The target was an antibiotic biosynthesis monooxygenase from Rhodobacterales.

Target sequence: MRCVTITYEYEGDDMVWVANCEAFINAVGNDPGAAGFSYQVAVADDGITRVHWGRWNSDAVLRHVQAQEYFKTFDAKLRQMADGPLTTITGEMRDHTDDWHARAPDAAYPDPSLPE

Starting minibinder sequence: MTEKKKKLYAELKELFELFRKYRYSKNPELRDINQKSAEATVAYGEDDLEKFGEEMFKLYALYLEVKAREAAQ

Structure prediction before any mutation:
């Protein structure tokens, strides 16, 4: 499983930044071909630094997402909006917890140790 | 002029935040309103306040119809 962290500064309209991220993340969630792709965005405590985390279970899933119009729109808008260079760090995902959804009492992804 | 545009933009921000509440709604129509709201904001939010307003007020009219139908069930 591969991953990426992207950081950059943004001092523009927060609503526009939120909308761009939301449109992308919603589109990923609605795309069956992106099922092995996970993506998170955050605002750092300074209110300016933006942090993205992505991970994918195969190179084919990443190439699928990157080929989509919703990705191209997101990437182009992000690069237009950023108030400086993007710092990109790629790597291999060595470990992670389960999704918080899978550990909730009524999670959509039942614990393998419990009955349905 | 400029103050009118600022007031309109503030109203459209309130609509955007309203629709964001339904991002994970079990009602697919409300989720779709949120998605379209985000798309309109990306497309017009910086560049075309009139078009942004047109799209967002259309979504608000649809939102009210969906909520009325929910209330009737």
């Amino acid at each position: 499983m591969r991953c990426v962290t992207i950081t950059y500064e943004y001092e523009g309209d927060d609503m526009v930044w939120v909308a761009n991220c939301e449109a992308f993340i919603n589109a990923v969630g609605n795309d069956p071909g992106a099922a092995g792709f996970s993506y998170q965005v955050a605002v750092a405590d300074d209110g300016i630094t933006r942090v993205h985390w992505g991970r994918w279970n195969s190179d084919a899933v990443l190439r699928h997402v990157q080929a989509q119009e919703y990705f191209k729109t997101f990437d182009a808008k992000l690069r237009q909006m950023a108030d400086g260079p993007l710092t990109t760090i790629t790597g291999e995902m060595r470990d992670h917890t389960d999704d918080w959804h899978a550990r909730a009492p009524d999670a959509a992804y039942p614990d393998p140790s419990l009955p349905e | 002029m400029t103050e009118k545009k600022k007031k309109l933009y503030a109203e459209l921000k309130e609509l955007f935040e309203l629709f964001r509440k339904y991002r994970y709604s079990k009602n697919p129509e409300l989720r779709d309103i949120n998605q379209k709201s985000a798309e309109a904001t990306v497309a017009y939010g910086e560049d075309d306040l009139e078009k942004f307003g047109e799209e967002m007020f259309k979504l608000y009219a649809l939102y009210l119809e969906v909520k009325a139908r929910e209330a009737a069930q």

Nothing was measured in the lab: every structure was predicted, and every effect was judged by a computed score for the interface.

The first round made the mutation Tyr9→His in the binder's helix 1, and the modelled interface deteriorated. Tyrosine had hydrogen-bonded to target Asp13 while resting against Asp13 and Met15. Histidine kept the bond but not the packing, suggesting that the larger ring mattered. Farther away, binder Asn34 and Gln35 lost their hydrogen bonds to target Asn26. The starting design remained the current lead.

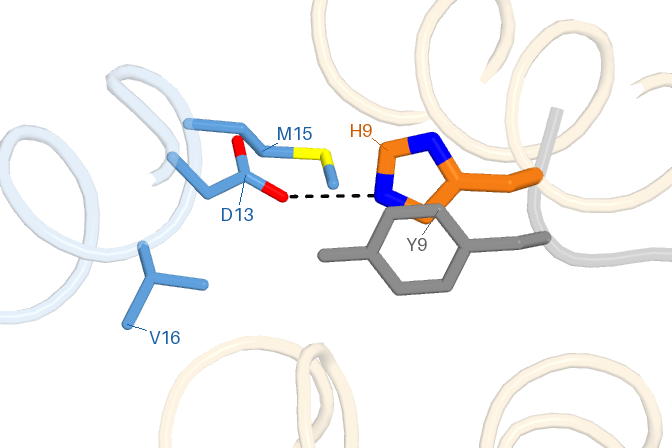
Tyr9→His, with the old side chain in gray, the new one in orange, and target Asp13, Met15 and Val16 in blue. The close-ups each come from a single predicted structure, whose polar contacts are dashed; the text follows the consensus of the predictions, so the two can differ.

Round 2 combined Phe16→Val and Arg20→Tyr in the same helix, and the result was far inferior by the score. Binder Phe16 had covered target Met15, Val18 and Ala19, while binder Arg20 had formed a salt bridge with target Glu22. The variant could not be placed reliably, so lost hydrophobic cover and lost charge pairing were only plausible causes.

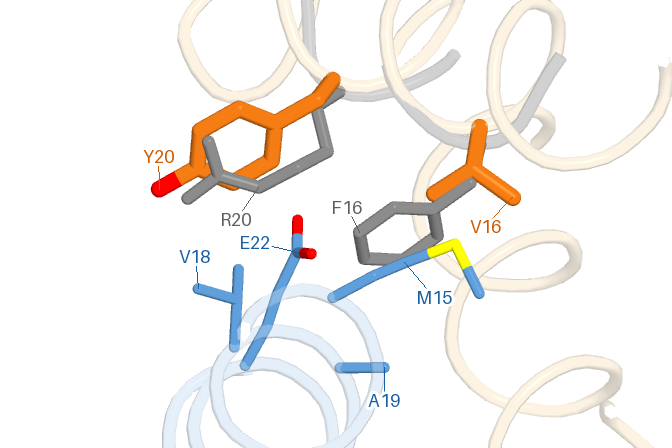
Phe16→Val and Arg20→Tyr beside target Met15, Val18, Ala19 and Glu22.

With Glu46→Ile in a loop and Phe52→Ile in helix 3, round 3 gave what was expected to be a stronger binder. The glutamate had lain against target Val16 and paired with Lys77, and the phenylalanine had touched target Met15. Now the binder shifted, setting its Ile46 against target Asp13 and leaving its Ile52 without a consistent partner. The new seating may have outweighed the lost salt bridge, though neither mutation could be credited alone. Both were carried forward.

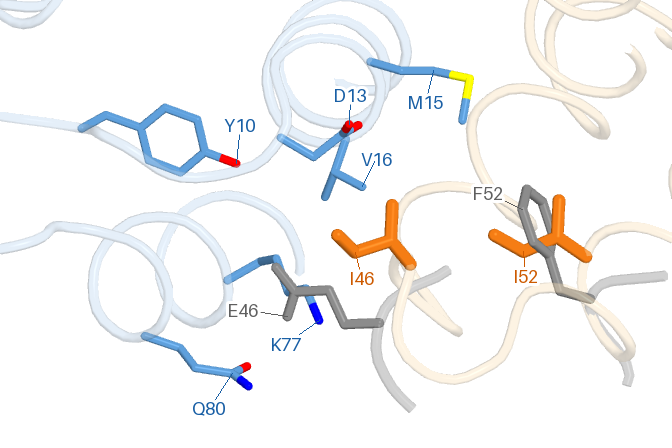
Glu46→Ile and Phe52→Ile, with target residues including Asp13, Met15, Val16 and Lys77.

Round 4 paired Phe16→Leu with Val42→Ala in helix 2 and was inferior to the new lead by the score. Leucine reached target Met15 but not Val18 or Ala19. Alanine kept the contact with target Asn20 and a backbone hydrogen bond to Lys77, but gave up valine's packing against Ala19 and Lys77. The salt bridge from binder Arg23 to target Glu22 also disappeared, so the smaller side chains probably loosened the fit.

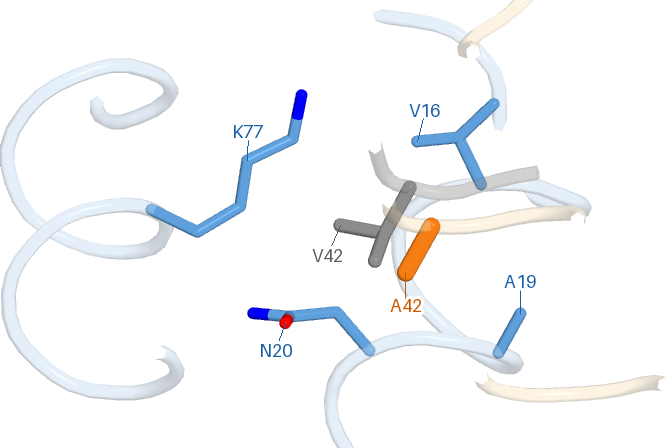
Val42→Ala near target Val16, Ala19, Asn20 and Lys77.

Ala38→Phe, alone in helix 2, was expected to make a weaker binder in round 5. Alanine had sat against target Ala19 and Ala23, and the ring reached Glu22 as well. However, that glutamate lost its packing with binder Arg20 and its hydrogen bond from binder Asn34, as though the ring had crowded them out.

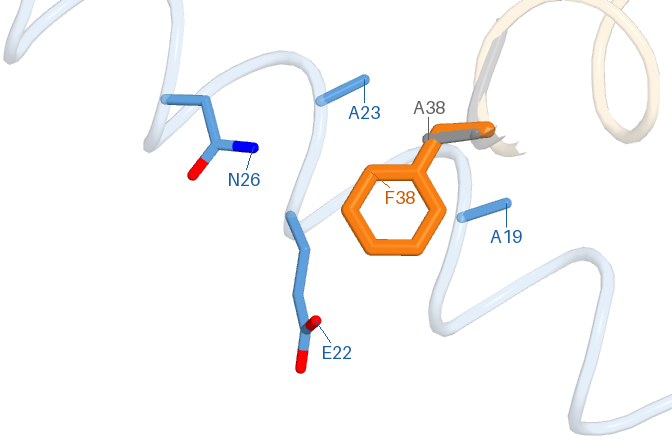
Ala38→Phe facing target Ala19, Glu22, Ala23 and Asn26.

Round 6 tried Ala38→Leu with Arg69→Lys, and the modelled interface improved. Leucine also spanned target Ala19, Glu22 and Ala23, and binder Asn34 again lost its bond to the glutamate, but binder Arg20 kept its packing. Binder position 69, in helix 3, had no lasting target contact in either form. A better fit of leucine seemed the likelier explanation, although it was not isolated. This design became the current lead.

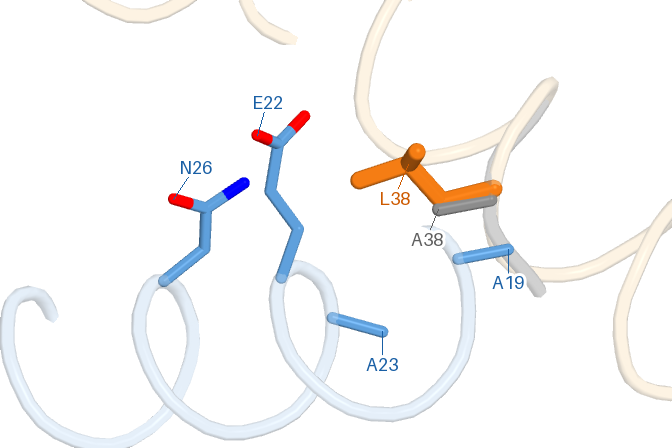
Ala38→Leu facing target Ala19, Glu22, Ala23 and Asn26.

In round 7, Leu12→Phe and Arg23→Leu produced what was expected to be a much weaker binder. Binder Leu12, in helix 1, had only grazed target Met15, whereas the loop arginine had made a salt bridge to target Glu22 and a hydrogen bond to Asn26. Leucine could offer neither, but with no trustworthy pose, that loss could not be separated from the added bulk at position 12.

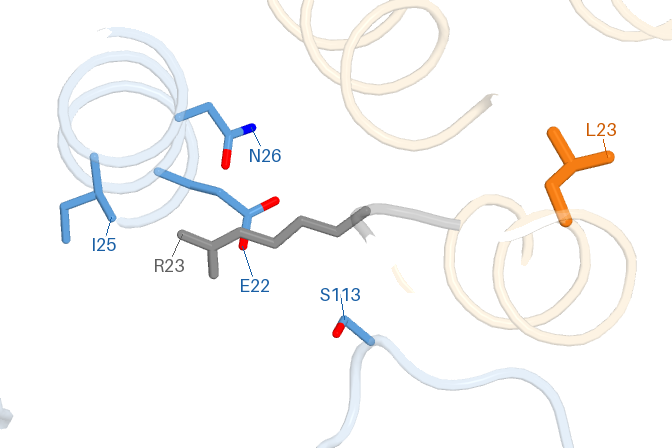
Arg23→Leu laid onto the earlier design's pose, near target Glu22, Ile25, Asn26 and Ser113.

Round 8 introduced Asn34→Leu in helix 2 and Ile46→Arg, and the modelled interface deteriorated sharply. The asparagine had lightly touched target Glu22 and Asn26, and the isoleucine had leaned on target Asp13. Arginine might in principle have paired with that aspartate, but no dependable binding arrangement emerged to show what either new residue did.

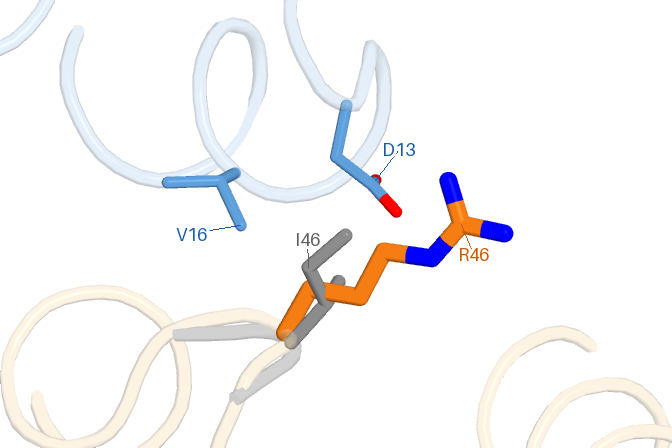
Ile46→Arg beside target Asp13 and Val16.

Phe16→Val returned in round 9, alongside Gln35→Asn in helix 2, and the pair was inferior by the score. Like leucine before it, valine held only target Met15, letting go of Val18 and Ala19. The shorter amide at position 35 still bonded to target Asn26 but no longer to the backbone of Ala23. Both positions appeared to need their original reach.

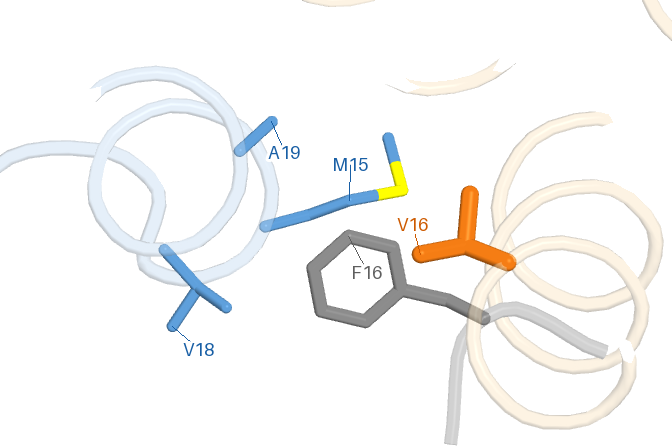
Phe16→Val over target Met15, Val18 and Ala19.

Round 10 made Lys21→Arg in helix 1 and Arg23→His, giving a design expected to be a weaker binder. Either residue at position 21 merely brushed the target's C-terminal tail. Histidine hydrogen-bonded to target Glu22 and Asn26 but lacked arginine's salt bridge and its packing against Asn26. A short, rigid ring may have followed this surface less well than a flexible chain.

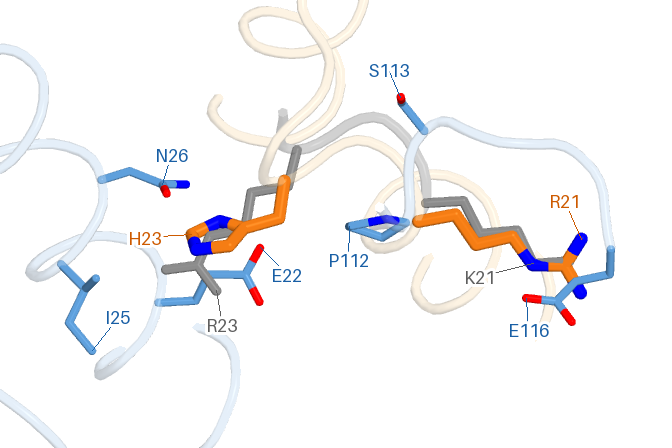
Lys21→Arg and Arg23→His, with target residues including Glu22, Asn26, Pro112 and Glu116.

Leu38→Ala and Val42→Ala left the score essentially unchanged in round 11, and the current lead was kept. Binder Ala38 lost touch with target Glu22 but still met Ala19 and Ala23. Binder Ala42 retained target Ala19 and Asn20, along with the backbone bond to Lys77. Small residues were thus tolerated here together, which cautioned against giving Leu38 too much credit and pointed toward position 16 as the problem in round 4.

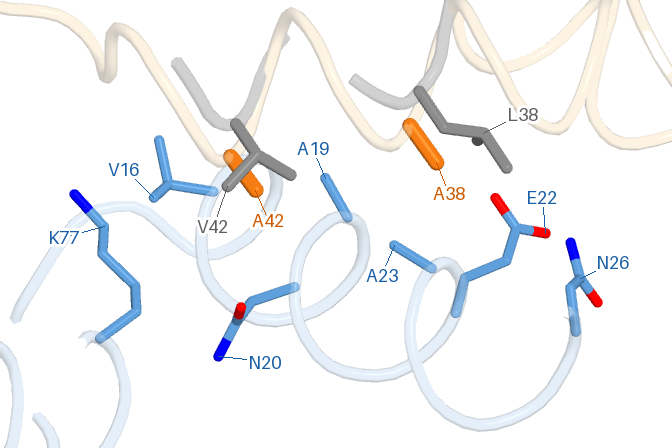
Leu38→Ala and Val42→Ala, with target residues including Ala19, Asn20, Glu22, Ala23 and Lys77.

When round 12 coupled Leu38→Ala with Lys21→Gly, the design was far inferior by the score. Binder Ala38 now touched only target Ala19, and glycine lost the faint contact with the target's tail, although binder Asn34 gained hydrogen bonds to target Glu22 and Asn26. These contacts hardly explained so large a drop. Since the alanine had just been tolerated, glycine may have destabilized helix 1.

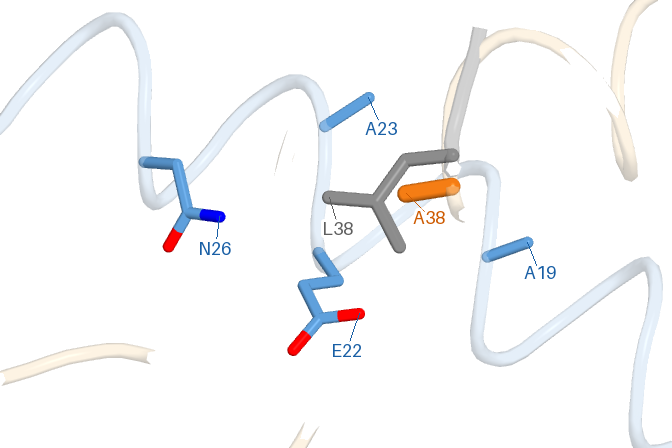
Leu38→Ala opposite target Ala19, Glu22, Ala23 and Asn26.

Round 13 brought Lys13→Met in helix 1 and Arg23→Gln, and the modelled interface held about level. Methionine settled against target Met15, which lysine had scarcely reached. Glutamine gave up the salt bridge but preserved the packing against target Glu22 and Asn26 and the hydrogen bond to Asn26. Either a flexible polar chain sufficed at position 23 or the methionine offset a loss. Neither mutation was adopted.

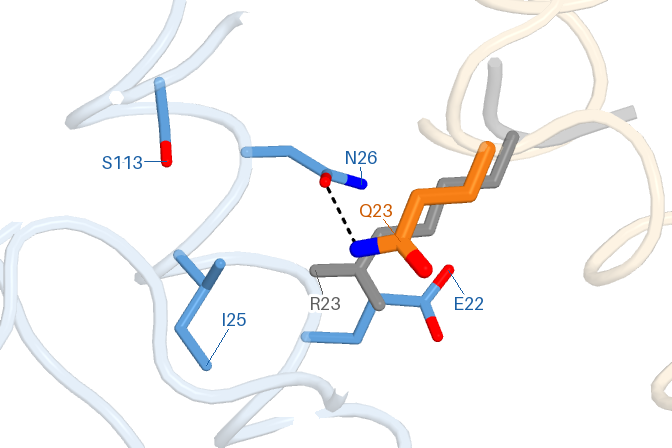
Arg23→Gln near target Glu22, Ile25, Asn26 and Ser113.

In round 14, Tyr24→Ile in the loop and Thr41→Ala in helix 2 were expected to yield a weaker binder. Position 24 lost only a glancing contact with the target's tail. Threonine, however, had nestled among target Met15, Val16 and Ala19, and alanine only skimmed the latter two. Binder Arg23 also lost its salt bridge and Gln35 its hydrogen bonds, perhaps because an underfilled hydrophobic patch unsettled the rest of the interface.

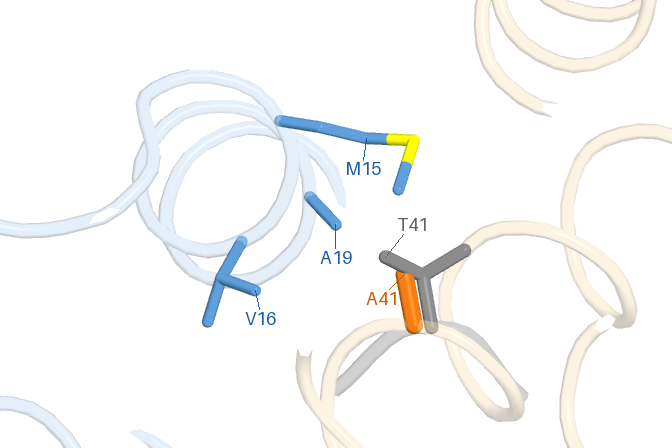
Thr41→Ala against target Met15, Val16 and Ala19.

Round 15 changed only Tyr63→Phe, in helix 3, and was superior by the score. Neither ring engaged the target steadily, though binder Asn34 regained its hydrogen bond to target Glu22. That bond had also appeared in inferior variants, so the contacts did not explain the gain. Removing the hydroxyl may have helped the binder's own packing. The mutation joined the current lead.

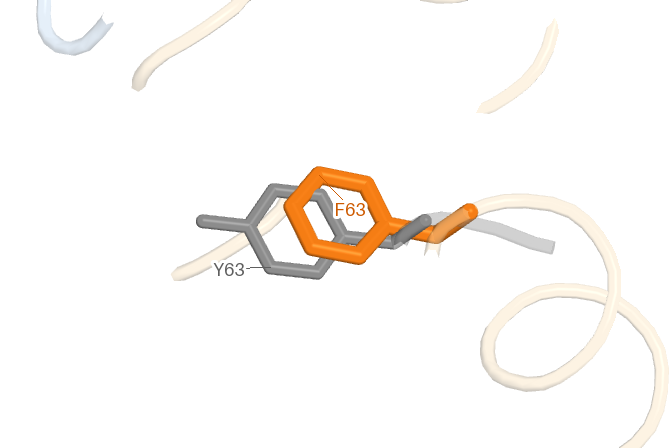
Tyr63→Phe, with no target residue close enough to be drawn.

With Asn34→Ser and Leu38→Tyr in round 16, the modelled interface deteriorated badly. Tyrosine kept leucine's contacts and hydrogen-bonded to target Glu22, but serine fell out of contact, and binder Arg23 lost its bond to target Asn26. As in round 5, an aromatic ring at position 38 may have disturbed its polar neighbours, although the shortened residue 34 could have shared the blame.

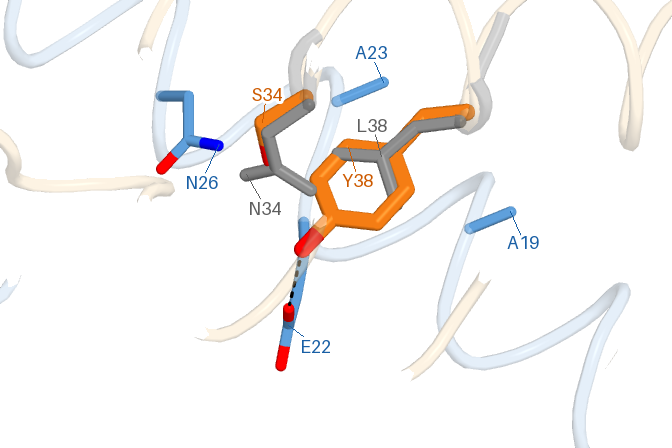
Asn34→Ser and Leu38→Tyr beside target Ala19, Glu22, Ala23 and Asn26.

Round 17 tested Tyr22→Phe, at the end of helix 1, with Arg23→Glu, and came out inferior by the score. Binder position 22 had no stable target contact before or after. The new glutamate lost arginine's interactions and put a negative charge close to target Glu22, making repulsion a likely cause. The hydrogen bond from binder Asn34 to that residue went too.

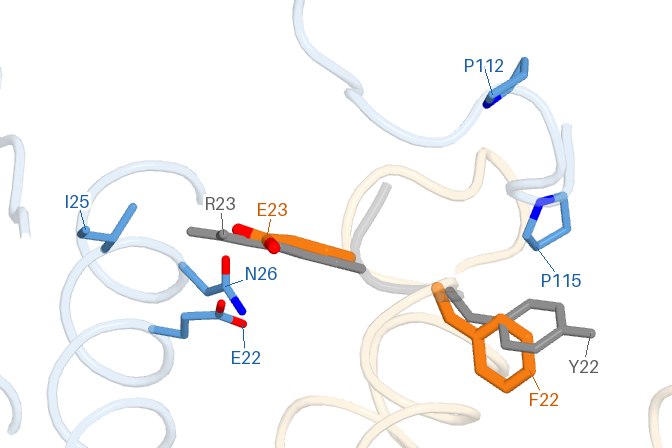
Tyr22→Phe and Arg23→Glu, with target Glu22, Ile25, Asn26, Pro112 and Pro115.

Tyr22→Val and Gln35→Ile followed in round 18, and the variant was expected to be a weaker binder. Position 22 again stayed clear of the target. Isoleucine could not reproduce glutamine's hydrogen bonds to target Asn26 and the Ala23 backbone, and made only slight contact with Asn26, suggesting that this site suited a polar group. Binder Val42 also lost its backbone bond to target Lys77.

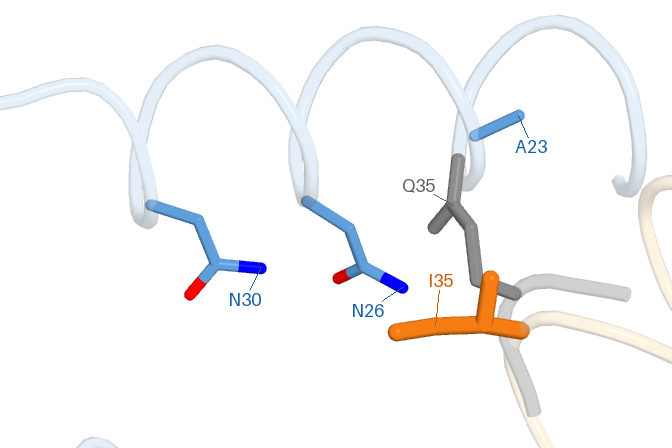
Gln35→Ile near target Ala23, Asn26 and Asn30.

Round 19 combined Tyr24→Asn with Thr41→Ile, and the modelled interface improved. Neither residue at position 24 held on to the target, while isoleucine met the same target Met15, Val16 and Ala19 as threonine had. A larger, fully nonpolar side chain plausibly suited that patch, consistent with the decline seen with alanine, though both rounds also changed position 24. Both mutations were kept.

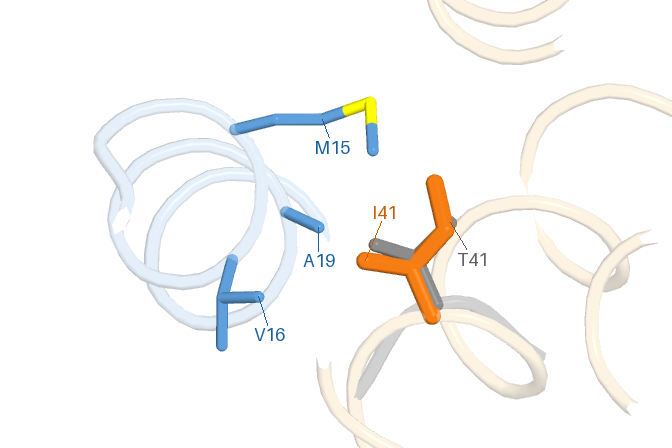
Thr41→Ile against target Met15, Val16 and Ala19.

That design was the best overall, carrying Tyr24→Asn, Ala38→Leu, Thr41→Ile, Glu46→Ile, Phe52→Ile, Tyr63→Phe and Arg69→Lys. It was far superior to the start by the score, and its interface was predicted with confidence.

Final sequence: MTEKKKKLYAELKELFELFRKYRNSKNPELRDINQKSLEAIVAYGIDDLEKIGEEMFKLYALFLEVKAKEAAQ

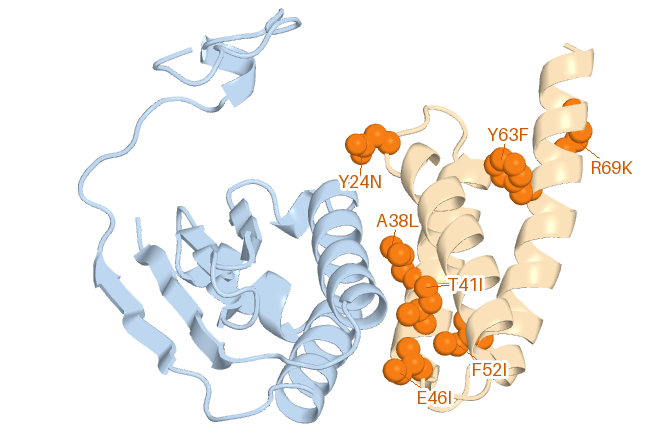
The whole final complex, with the target in pale blue, the binder in pale orange, and side chains that differ from the start as orange spheres.

Taken together, the predictions favored a binder that covered the target's hydrophobic Met15, Val16, Val18 and Ala19 with aromatic rings at binder positions 9 and 16 and an isoleucine at 41. Binder Leu38 and Val42 extended this surface, although alanines were tolerated there as a pair. At one edge, target Asp13 took a hydrogen bond from binder Tyr9 and packed against binder Ile46. Around target Glu22 and Asn26, the preference was for polar binder residues with enough reach: arginine at 20, arginine or possibly glutamine at 23, asparagine at 34 and glutamine at 35. Away from the interface, phenylalanine was preferred to tyrosine at 63.

The clearest things to avoid in the binder were histidine at 9 and phenylalanine at 38, each tested alone. On the less certain evidence of paired mutations, the predictions also disfavored smaller residues at 16 or 41, tyrosine at 38, histidine or a negative charge at 23, hydrophobic replacements at 23, 34 or 35, and glycine at 21 in helix 1.